Designing a minibinder against chloroplast initiation factor IF-2

A phenylalanine is the lone aromatic residue at this site, a surface of strands and loops on chloroplastic translation initiation factor IF-2 from flowering plants (Mesangiospermae).

The target sequence, possibly a single domain, is: MEGLLELAEEEVPLGSVKVRAVFSSGSGKAAGCMVTTGKVVQDCNVRVIRKGKEVYVGTLDSLRRVKETVKEVGAGLECGIGVDDFDEWEEGDIIEAFNTVKKARTLEEASATVTAALKDAGVQV

The 66-residue starting binder is: SNKEEIIDKLYEYYLRMLERFKENGGDEKEEEQLREILFLIIFFDMYDDEDVLKEAKEMMEELENQ

Folding the sequences together gives this model.
């Protein structure tokens, strides 16, 4: 029991994006989007919200501006977004961008846990 | 590639149309048409779809002739 630190998954919000256009191409579709707040970045996580419900969660597969290889797109800018294994875009969809990180518990939390465990075991030093 | 050259030409033309729009203070309809053209160029860049390319060219020509 004592000494096991568990990595917690934590979502770090990045931005919000609105789907303005949908186009089909052969076996795939992409969303033409406007970033509304924050930013969207290459390889971030995304969830698609439709009518207040999450219809997809995954990883951003492609992030395009024209003629630019970009690592991020900020608020007020247009971009093309594609995601892995999802092509059921609808105009008006909301894309929430975030990162998922695995972090050790805070030092204070870890210290308190260790202290409590030592106290339970009768250790004073 | 030949597709990258096509994209370059489309985007250069789009930028000229956008610049003219900004200078002339165009209306909201023209702004939305330009946005739709931009998305079509982005989609062609992403998927290399000939129907998307054709639609982009047609919308550009339509806006130019207004």
């Amino acid at each position: 029991m004592e000494g096991l630190l568990e990595l917690a998954e934590e979502e770090v919000p990045l931005g919000s994006v609105k789907v303005r256009a949908v186009f089909s191409s052969g076996s795939g579709k992409a969303a033409g989007c406007m970033v509304t707040t924050g930013k969207v970045v290459q390889d971030c996580n995304v969830r698609v919200i439709r009518k207040g419900k999450e219809v997809y969660v995954g990883t951003l597969d492609s992030l395009r501006r024209v003629k630019e290889t970009v690592k991020e797109v900020g608020a007020g800018l247009e971009c093309g977004i594609g995601v892995d294994d999802f092509d059921e875009w609808e105009e008006g969809d909301i894309i929430e961008a975030f990162n998922t990180v695995k972090k050790a518990r805070t030092l204070e939390e870890a210290s308190a846990t260790v202290t409590a465990a030592l106290k339970d075991a009768g250790v004073q030093v | 590639s030949n597709k990258e050259e096509i994209i370059d030409k489309l985007y250069e033309y789009y930028l000229r149309m956008l610049e003219r729009f900004k200078e002339n203070g165009g209306d909201e309809k023209e702004e939305e048409q330009l946005r739709e053209i931009l998305f079509l160029i982005i989609f062609f860049d992403m998927y290399d779809d000939e129907d998307v390319l054709k639609e982009a060219k047609e919308m550009m020509e339509e806006l130019e002739n207004q």

All structures and outcomes here are computed rather than measured. Each variant makes replacements in the binder and is compared with the working design, the best one so far.

Does Y11M confer improved recognition of the target?

Prediction: No, modelled recognition worsens sharply. Tyr11, in the binder's first helix, rests against target Val66, and with methionine no reliable binding pose emerges. The broad ring may cover the valine better than a flexible chain can. Tyr11 stays.

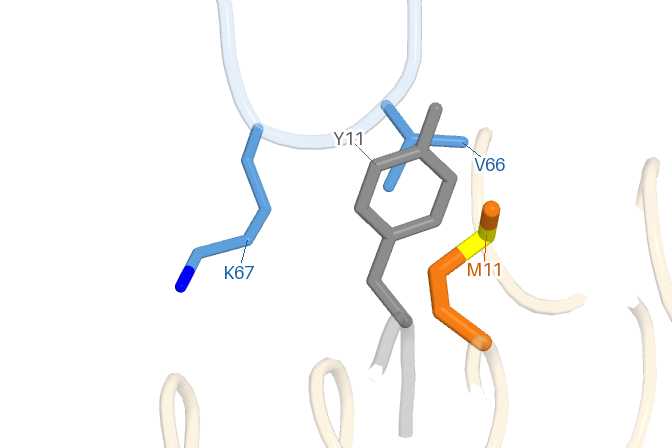
Y11M is shown near target Val66 and Lys67, with the old side chain gray, the new one orange and target residues blue. Here and below, any dashes link polar atoms that lie close in one sampled model; the description keeps to bonds found in a majority of the models.

Is there any binding benefit from M17T?

Prediction: None; it is a large predicted liability. Binder Met17, also in the first helix, has no steady contact with the target, yet threonine leaves the binder's placement uncertain. The contacts do not explain this, though a beta-branched residue may unsettle the helix. Met17 stays.

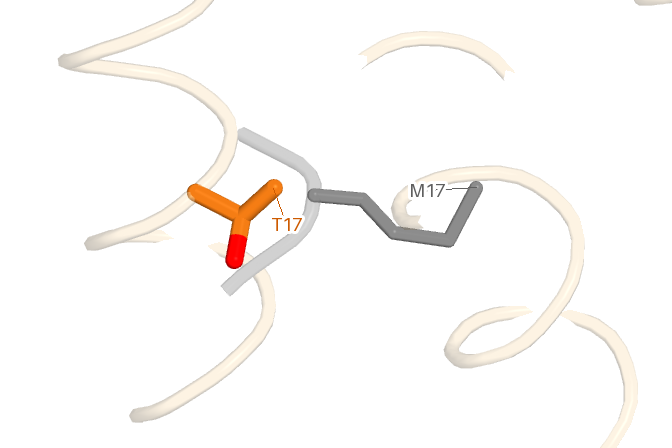
M17T is shown overlaid on the earlier pose, with no target residue close enough to draw.

How would binding shift if the binder took on F43L and Y47D?

Prediction: It would likely weaken greatly. In the binder's second helix, Phe43 covers target Phe23 and Ala30 through Gly32, while binder Tyr47 touches target Ala30 and hydrogen-bonds to the Lys29 backbone. The variant has no convincing pose. Neither replacement can be blamed alone, and neither is kept.

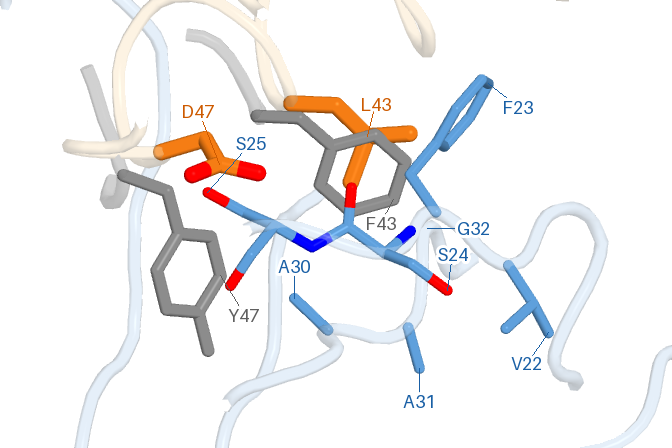
F43L and Y47D are overlaid on the earlier pose near target Phe23, Ala30 and Gly32.

What is the expected binding outcome of R35S, F39I and Y47F?

Prediction: Probably improved binding. In the second helix, binder Arg35 forms a salt bridge with target Glu78 but sits near the target's positive Arg20. Serine hydrogen-bonds to that glutamate instead, plausibly relieving repulsion. Binder Ile39 keeps its predecessor's contacts with target Arg20, Gly32 and Glu78, trading Ala21 and Cys33 for Phe23. Binder Phe47 gives up the tyrosine's hydrogen bond and lies against target Gly28 and Ala30. The credit cannot be divided, and all three enter the working design.

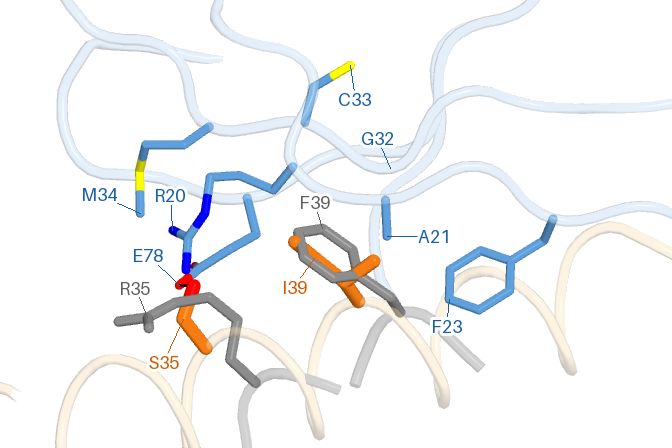
F39I and R35S are shown near target Arg20, Phe23, Met34 and Glu78.

Would dropping the variant with D45Y and F47Q mean missing a better binder?

Prediction: No, predicted binding declines steeply. Binder Asp45, in the second helix, forms a salt bridge with target Arg64 and a hydrogen bond to the Lys67 backbone. Tyrosine removes that charge, while glutamine removes the ring beside target Gly28 and Ala30. Either loss could explain why no dependable pose remains. Both replacements are discarded.

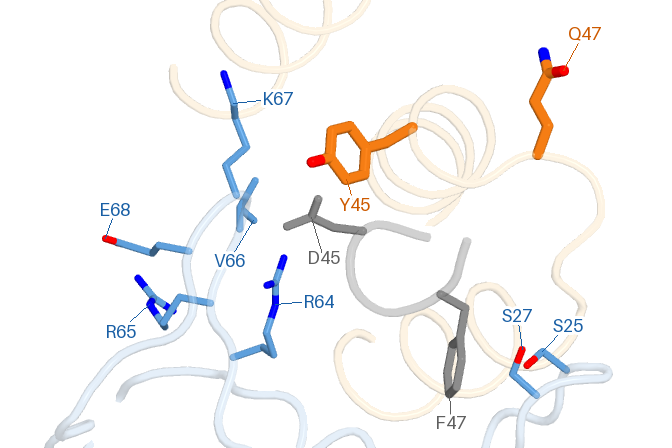
D45Y and F47Q are overlaid on the earlier pose near target Ser25, Arg64 and Lys67.

Is binding tighter or looser after I41L and I42Y?

Prediction: Much looser in the model, with no settled pose. Midway along the second helix, binder Ile41 touches target Val66, and binder Ile42 nestles among target Arg64, Arg65, Val66, Glu78 and Cys79. Tyrosine may be too bulky there, although the leucine could also contribute. Both isoleucines stay.

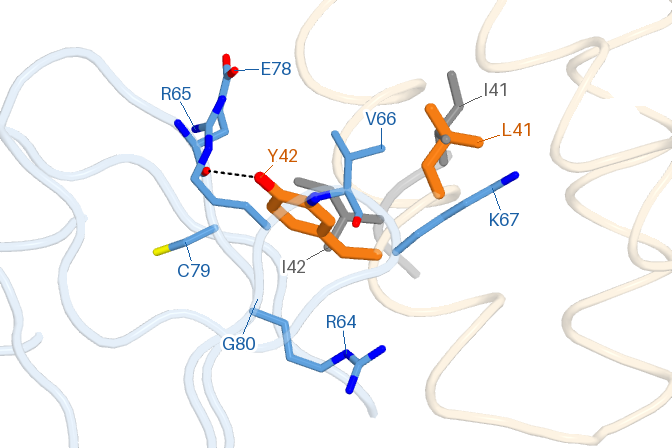
I42Y and I41L are shown near target Arg64, Val66, Glu78 and Cys79.

Do I42L and D45Q improve recognition of the target?

Prediction: No, computed recognition is far worse, and the binder cannot be placed with confidence. Leucine changes the branching that fits against target Val66 and Cys79, while glutamine cannot form the salt bridge with target Arg64. Shape, charge or both may matter. Neither replacement is kept.

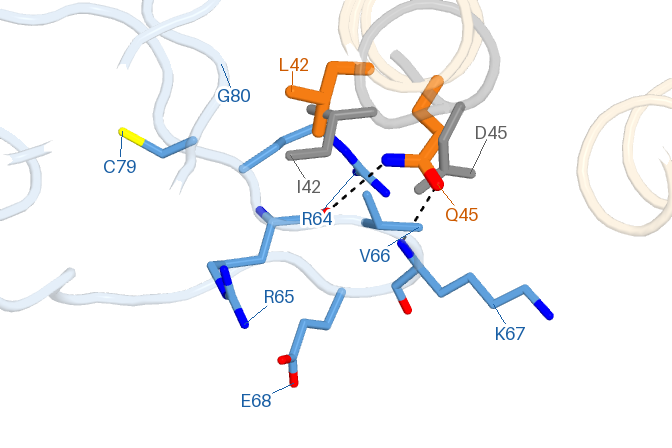
I42L and D45Q are shown near target Arg64, Val66, Lys67 and Cys79.

Does D49L bring any binding benefit?

Prediction: None; it is a predicted liability. Asp49, in a binder loop, hydrogen-bonds to the target stretch from Ser25 to Ser27. A leucine side chain cannot make those bonds and finds no lasting contact, which probably accounts for the decline. Asp49 stays.

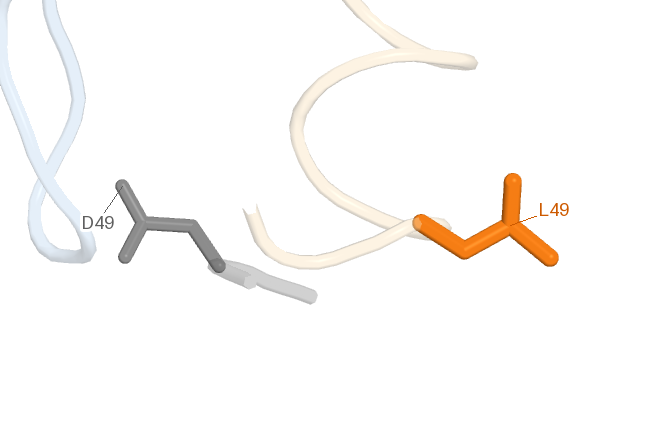
D49L is shown with the old binder laid onto the new pose and no target residue close enough to draw.

How would binding shift with L40Y and D45E?

Prediction: It would probably strengthen. Binder Leu40, in the second helix, leans on target Phe23, whereas tyrosine only grazes that ring and target Ala21. Binder Glu45 preserves the salt bridge to target Arg64 and the bond to the Lys67 backbone, and adds packing against both. Binder Leu38 also gains contact with target Val66. The contacts do not settle which replacement helps, and both join the working design.

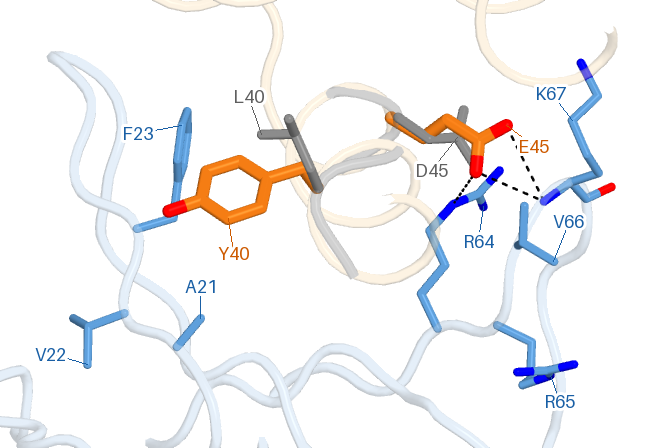
D45E and L40Y are shown near target Ala21, Phe23, Arg64 and Lys67.

What binding outcome is expected from S35N?

Prediction: Probably much diminished binding. Binder Ser35 hydrogen-bonds to target Glu78, while asparagine merely brushes target Met34 and Glu78. Polarity alone seems insufficient, perhaps because the longer amide cannot sit where the hydroxyl does. Ser35 stays.

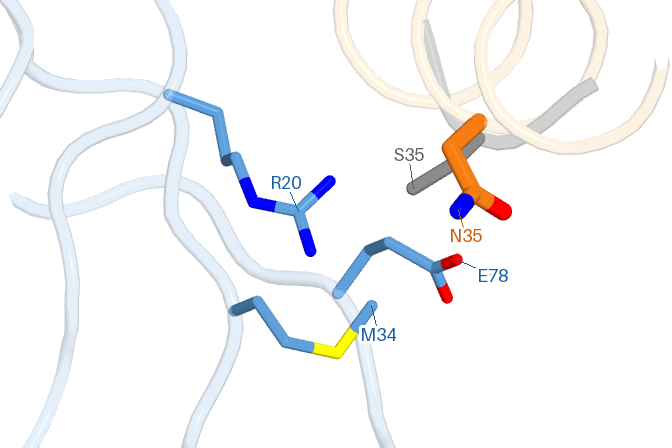
S35N is shown near target Arg20, Met34 and Glu78.

Would leaving out the variant with E36M and F43G mean missing a better binder?

Prediction: Yes, it is predicted to bind better. Binder Glu36, in the second helix, has no steady partner, but methionine lies against target Arg20. Glycine gives up the broad contacts of binder Phe43 and only skims target Phe23. Meanwhile, binder Ile39 and Tyr40 settle onto that target ring, so removing bulk may let neighbours fit better. Both replacements are carried forward, their separate effects unknown.

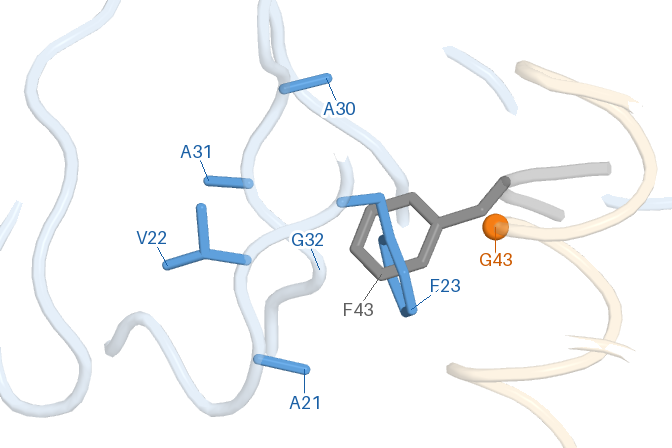
F43G is shown near target Ala21, Phe23, Ala30 and Gly32.

Is binding tighter or looser after S35T and D49L?

Prediction: Far looser, as modelled. Binder Thr35 touches target Glu78 without the serine's hydrogen bond, perhaps because its methyl group turns the hydroxyl away. Binder Asp49 now only grazes target Ser24, and leucine there makes no steady contact. Since D49L has already done harm alone, threonine cannot take all the blame. Neither is kept.

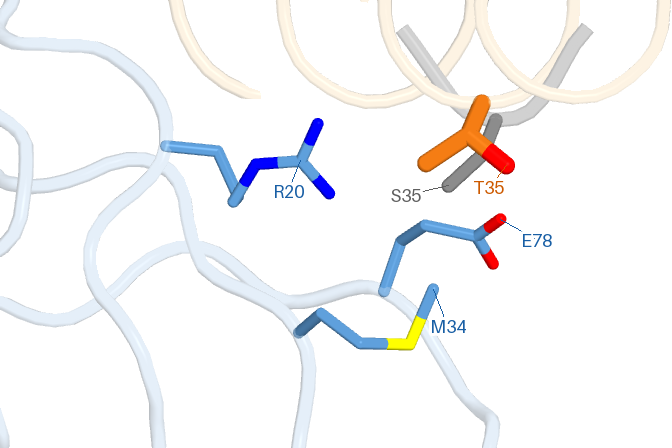
S35T is shown beside target Arg20, Met34 and Glu78.

Do L38K and I41L confer improved recognition?

Prediction: No, predicted recognition worsens. Binder Leu38, in the second helix, contacts target Val66 and Glu78. Lysine retains both and forms a salt bridge with the glutamate, but brings positive charge near target Arg65. Binder Leu41 has a fainter contact with target Val66 than isoleucine does. Repulsion or poorer packing may outweigh the new bridge, and the working design stands.

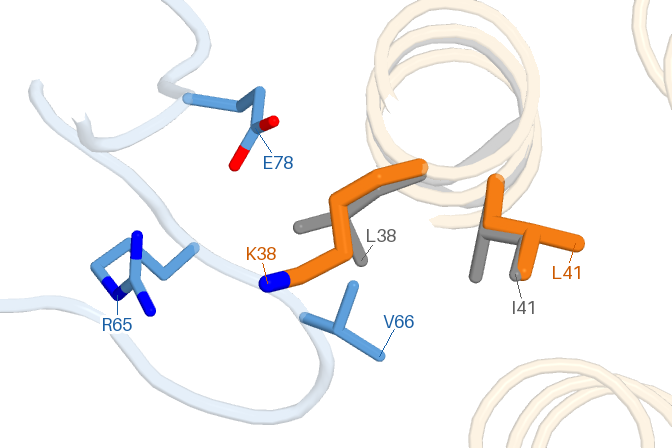
L38K and I41L are shown near target Arg65, Val66 and Glu78.

Is there any binding benefit from D8E and M46P?

Prediction: None; the pair is a severe predicted liability. In the first helix, binder Glu8 preserves the aspartate's salt bridge with target Lys67. In the second, proline trades the methionine's contacts with target Ala30 and Gly80 for Arg64. Proline tends to disrupt helices, making it the likelier cause, though it is not tested alone. Both are discarded.

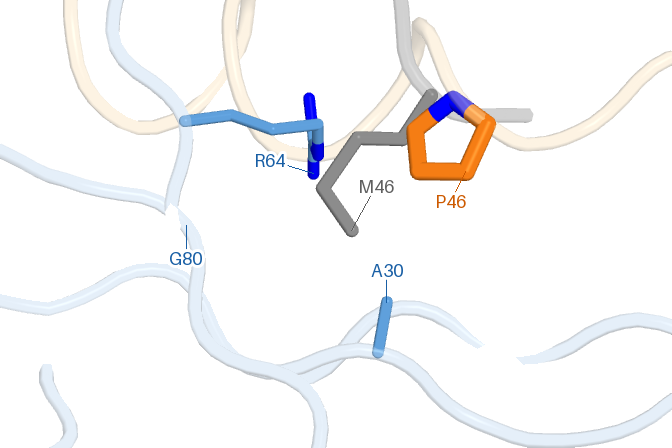
M46P is shown near target Ala30, Arg64 and Gly80.

How would binding shift if the binder took on I41W?

Prediction: It would likely weaken a great deal. Tryptophan keeps the isoleucine's contact with target Val66 and reaches target Lys67, but binder Tyr11 loses its own contact with the valine. The large ring may crowd a spot that both helices share. Ile41 stays.

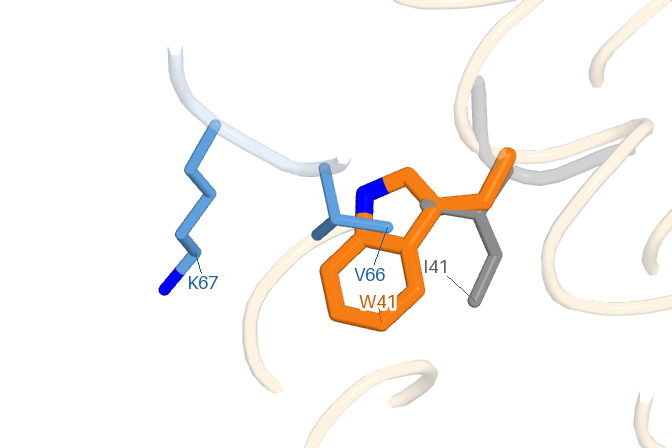
I41W is shown near target Val66 and Lys67.

What is the expected outcome of E32Y and F47M?

Prediction: Probably diminished binding. Binder Glu32, in the second helix, forms a salt bridge with target Arg20, where tyrosine offers only packing. Binder Phe47 now spans target Phe23 to Ser25 and Gly28 to Ala30, whereas methionine reaches just Phe23 and Ser24. Either loss could matter, and neither replacement is kept.

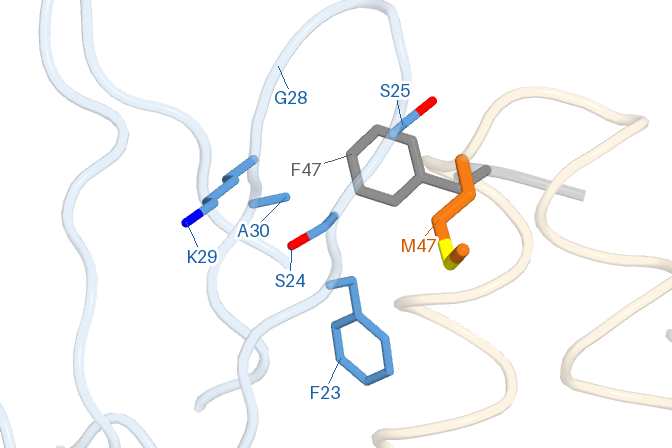
F47M is shown near target Phe23, Ser24, Lys29 and Ala30.

Would dropping the variant with E32D and L38R mean missing a better binder?

Prediction: No, computed binding falls sharply, and no trustworthy pose emerges. The shorter aspartate may struggle to reach target Arg20, while arginine replaces the leucine on target Val66 and Glu78 with a charge that target Arg65 could repel. Without a pose, both explanations are tentative. The working design stands.

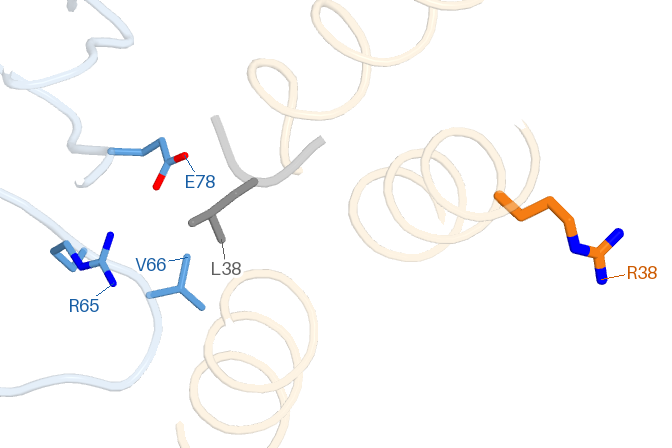
L38R is overlaid on the earlier pose near target Arg65, Val66 and Glu78.

Is binding tighter or looser after E45D?

Prediction: Tighter, as modelled. In the working design, binder Glu45 has come to merely brush target Arg65 and Val66. Aspartate restores the salt bridge with target Arg64 and the hydrogen bond to the Lys67 backbone. The shorter acid appears to suit the interface as it now sits, so this return to the starting residue is kept.

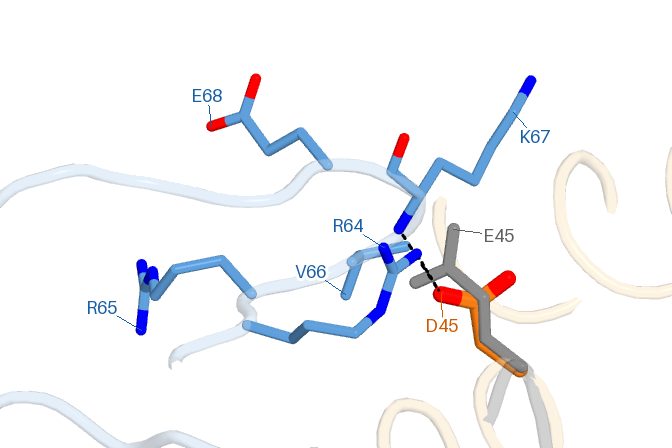
E45D is shown near target Arg64, Arg65, Val66 and Lys67.

Do I7V, Y40Q and I42V improve recognition of the target?

Prediction: No, predicted recognition worsens greatly. Binder Val7, in the first helix, keeps the isoleucine's contact with target Lys67. Binder Gln40 loses target Ala21 and scarcely reaches Phe23, while binder Val42 only skims the target patch around Val66 and Cys79. Thinner packing is a plausible cause, but no replacement is isolated. None is kept.

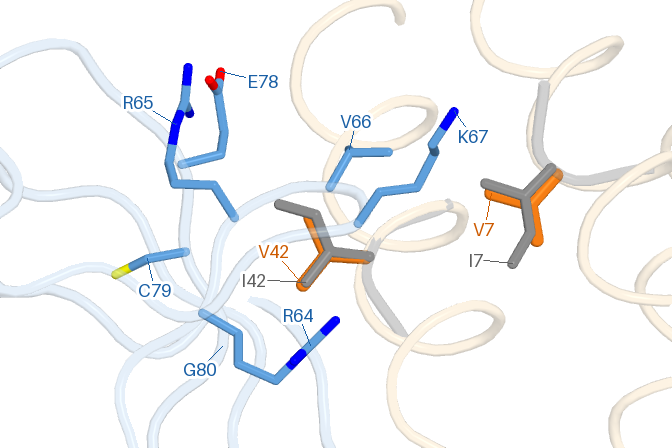
I42V and I7V are shown near target Val66, Lys67, Glu78 and Cys79.

The best design overall carries R35S, E36M, F39I, L40Y, F43G and Y47F. It has a confidently modelled interface and is predicted to bind far better than the starting binder.

Its sequence is: SNKEEIIDKLYEYYLRMLERFKENGGDEKEEEQLSMILIYIIGFDMFDDEDVLKEAKEMMEELENQ

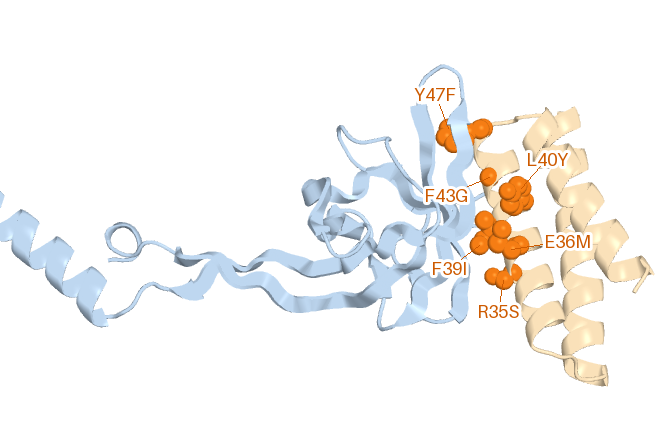
The whole final complex is shown with the target pale blue, the binder pale orange and side chains that differ from the start as orange spheres.

The predictions favor a binder whose second helix carries most of the interface through closely fitted nonpolar side chains. Binder Ile39, Tyr40 and Phe47, joined by Val52 from the third helix, gather around target Phe23, with glycine at binder position 43 apparently leaving them room. Binder Tyr11, Ile41 and Ile42 share target Val66, while binder Met46 covers target Ala30 and Gly80. Around this packing, the favored design pairs binder Ser35 with target Glu78, binder Asp45 with target Arg64, binder Asp8 with target Lys67, and binder Glu32 and Met36 with target Arg20.

Single replacements give the clearest guidance. On the binder, the predictions favor tyrosine over methionine at 11, methionine over threonine at 17, serine over asparagine at 35, isoleucine over bulky tryptophan at 41, the shorter acid at 45 in the final setting, and aspartate over leucine at 49. Combined variants argue, less firmly, against positive charge at 38, a change of size or branching at 42, proline at 46, and loss of the aromatic rings at 40 and 47.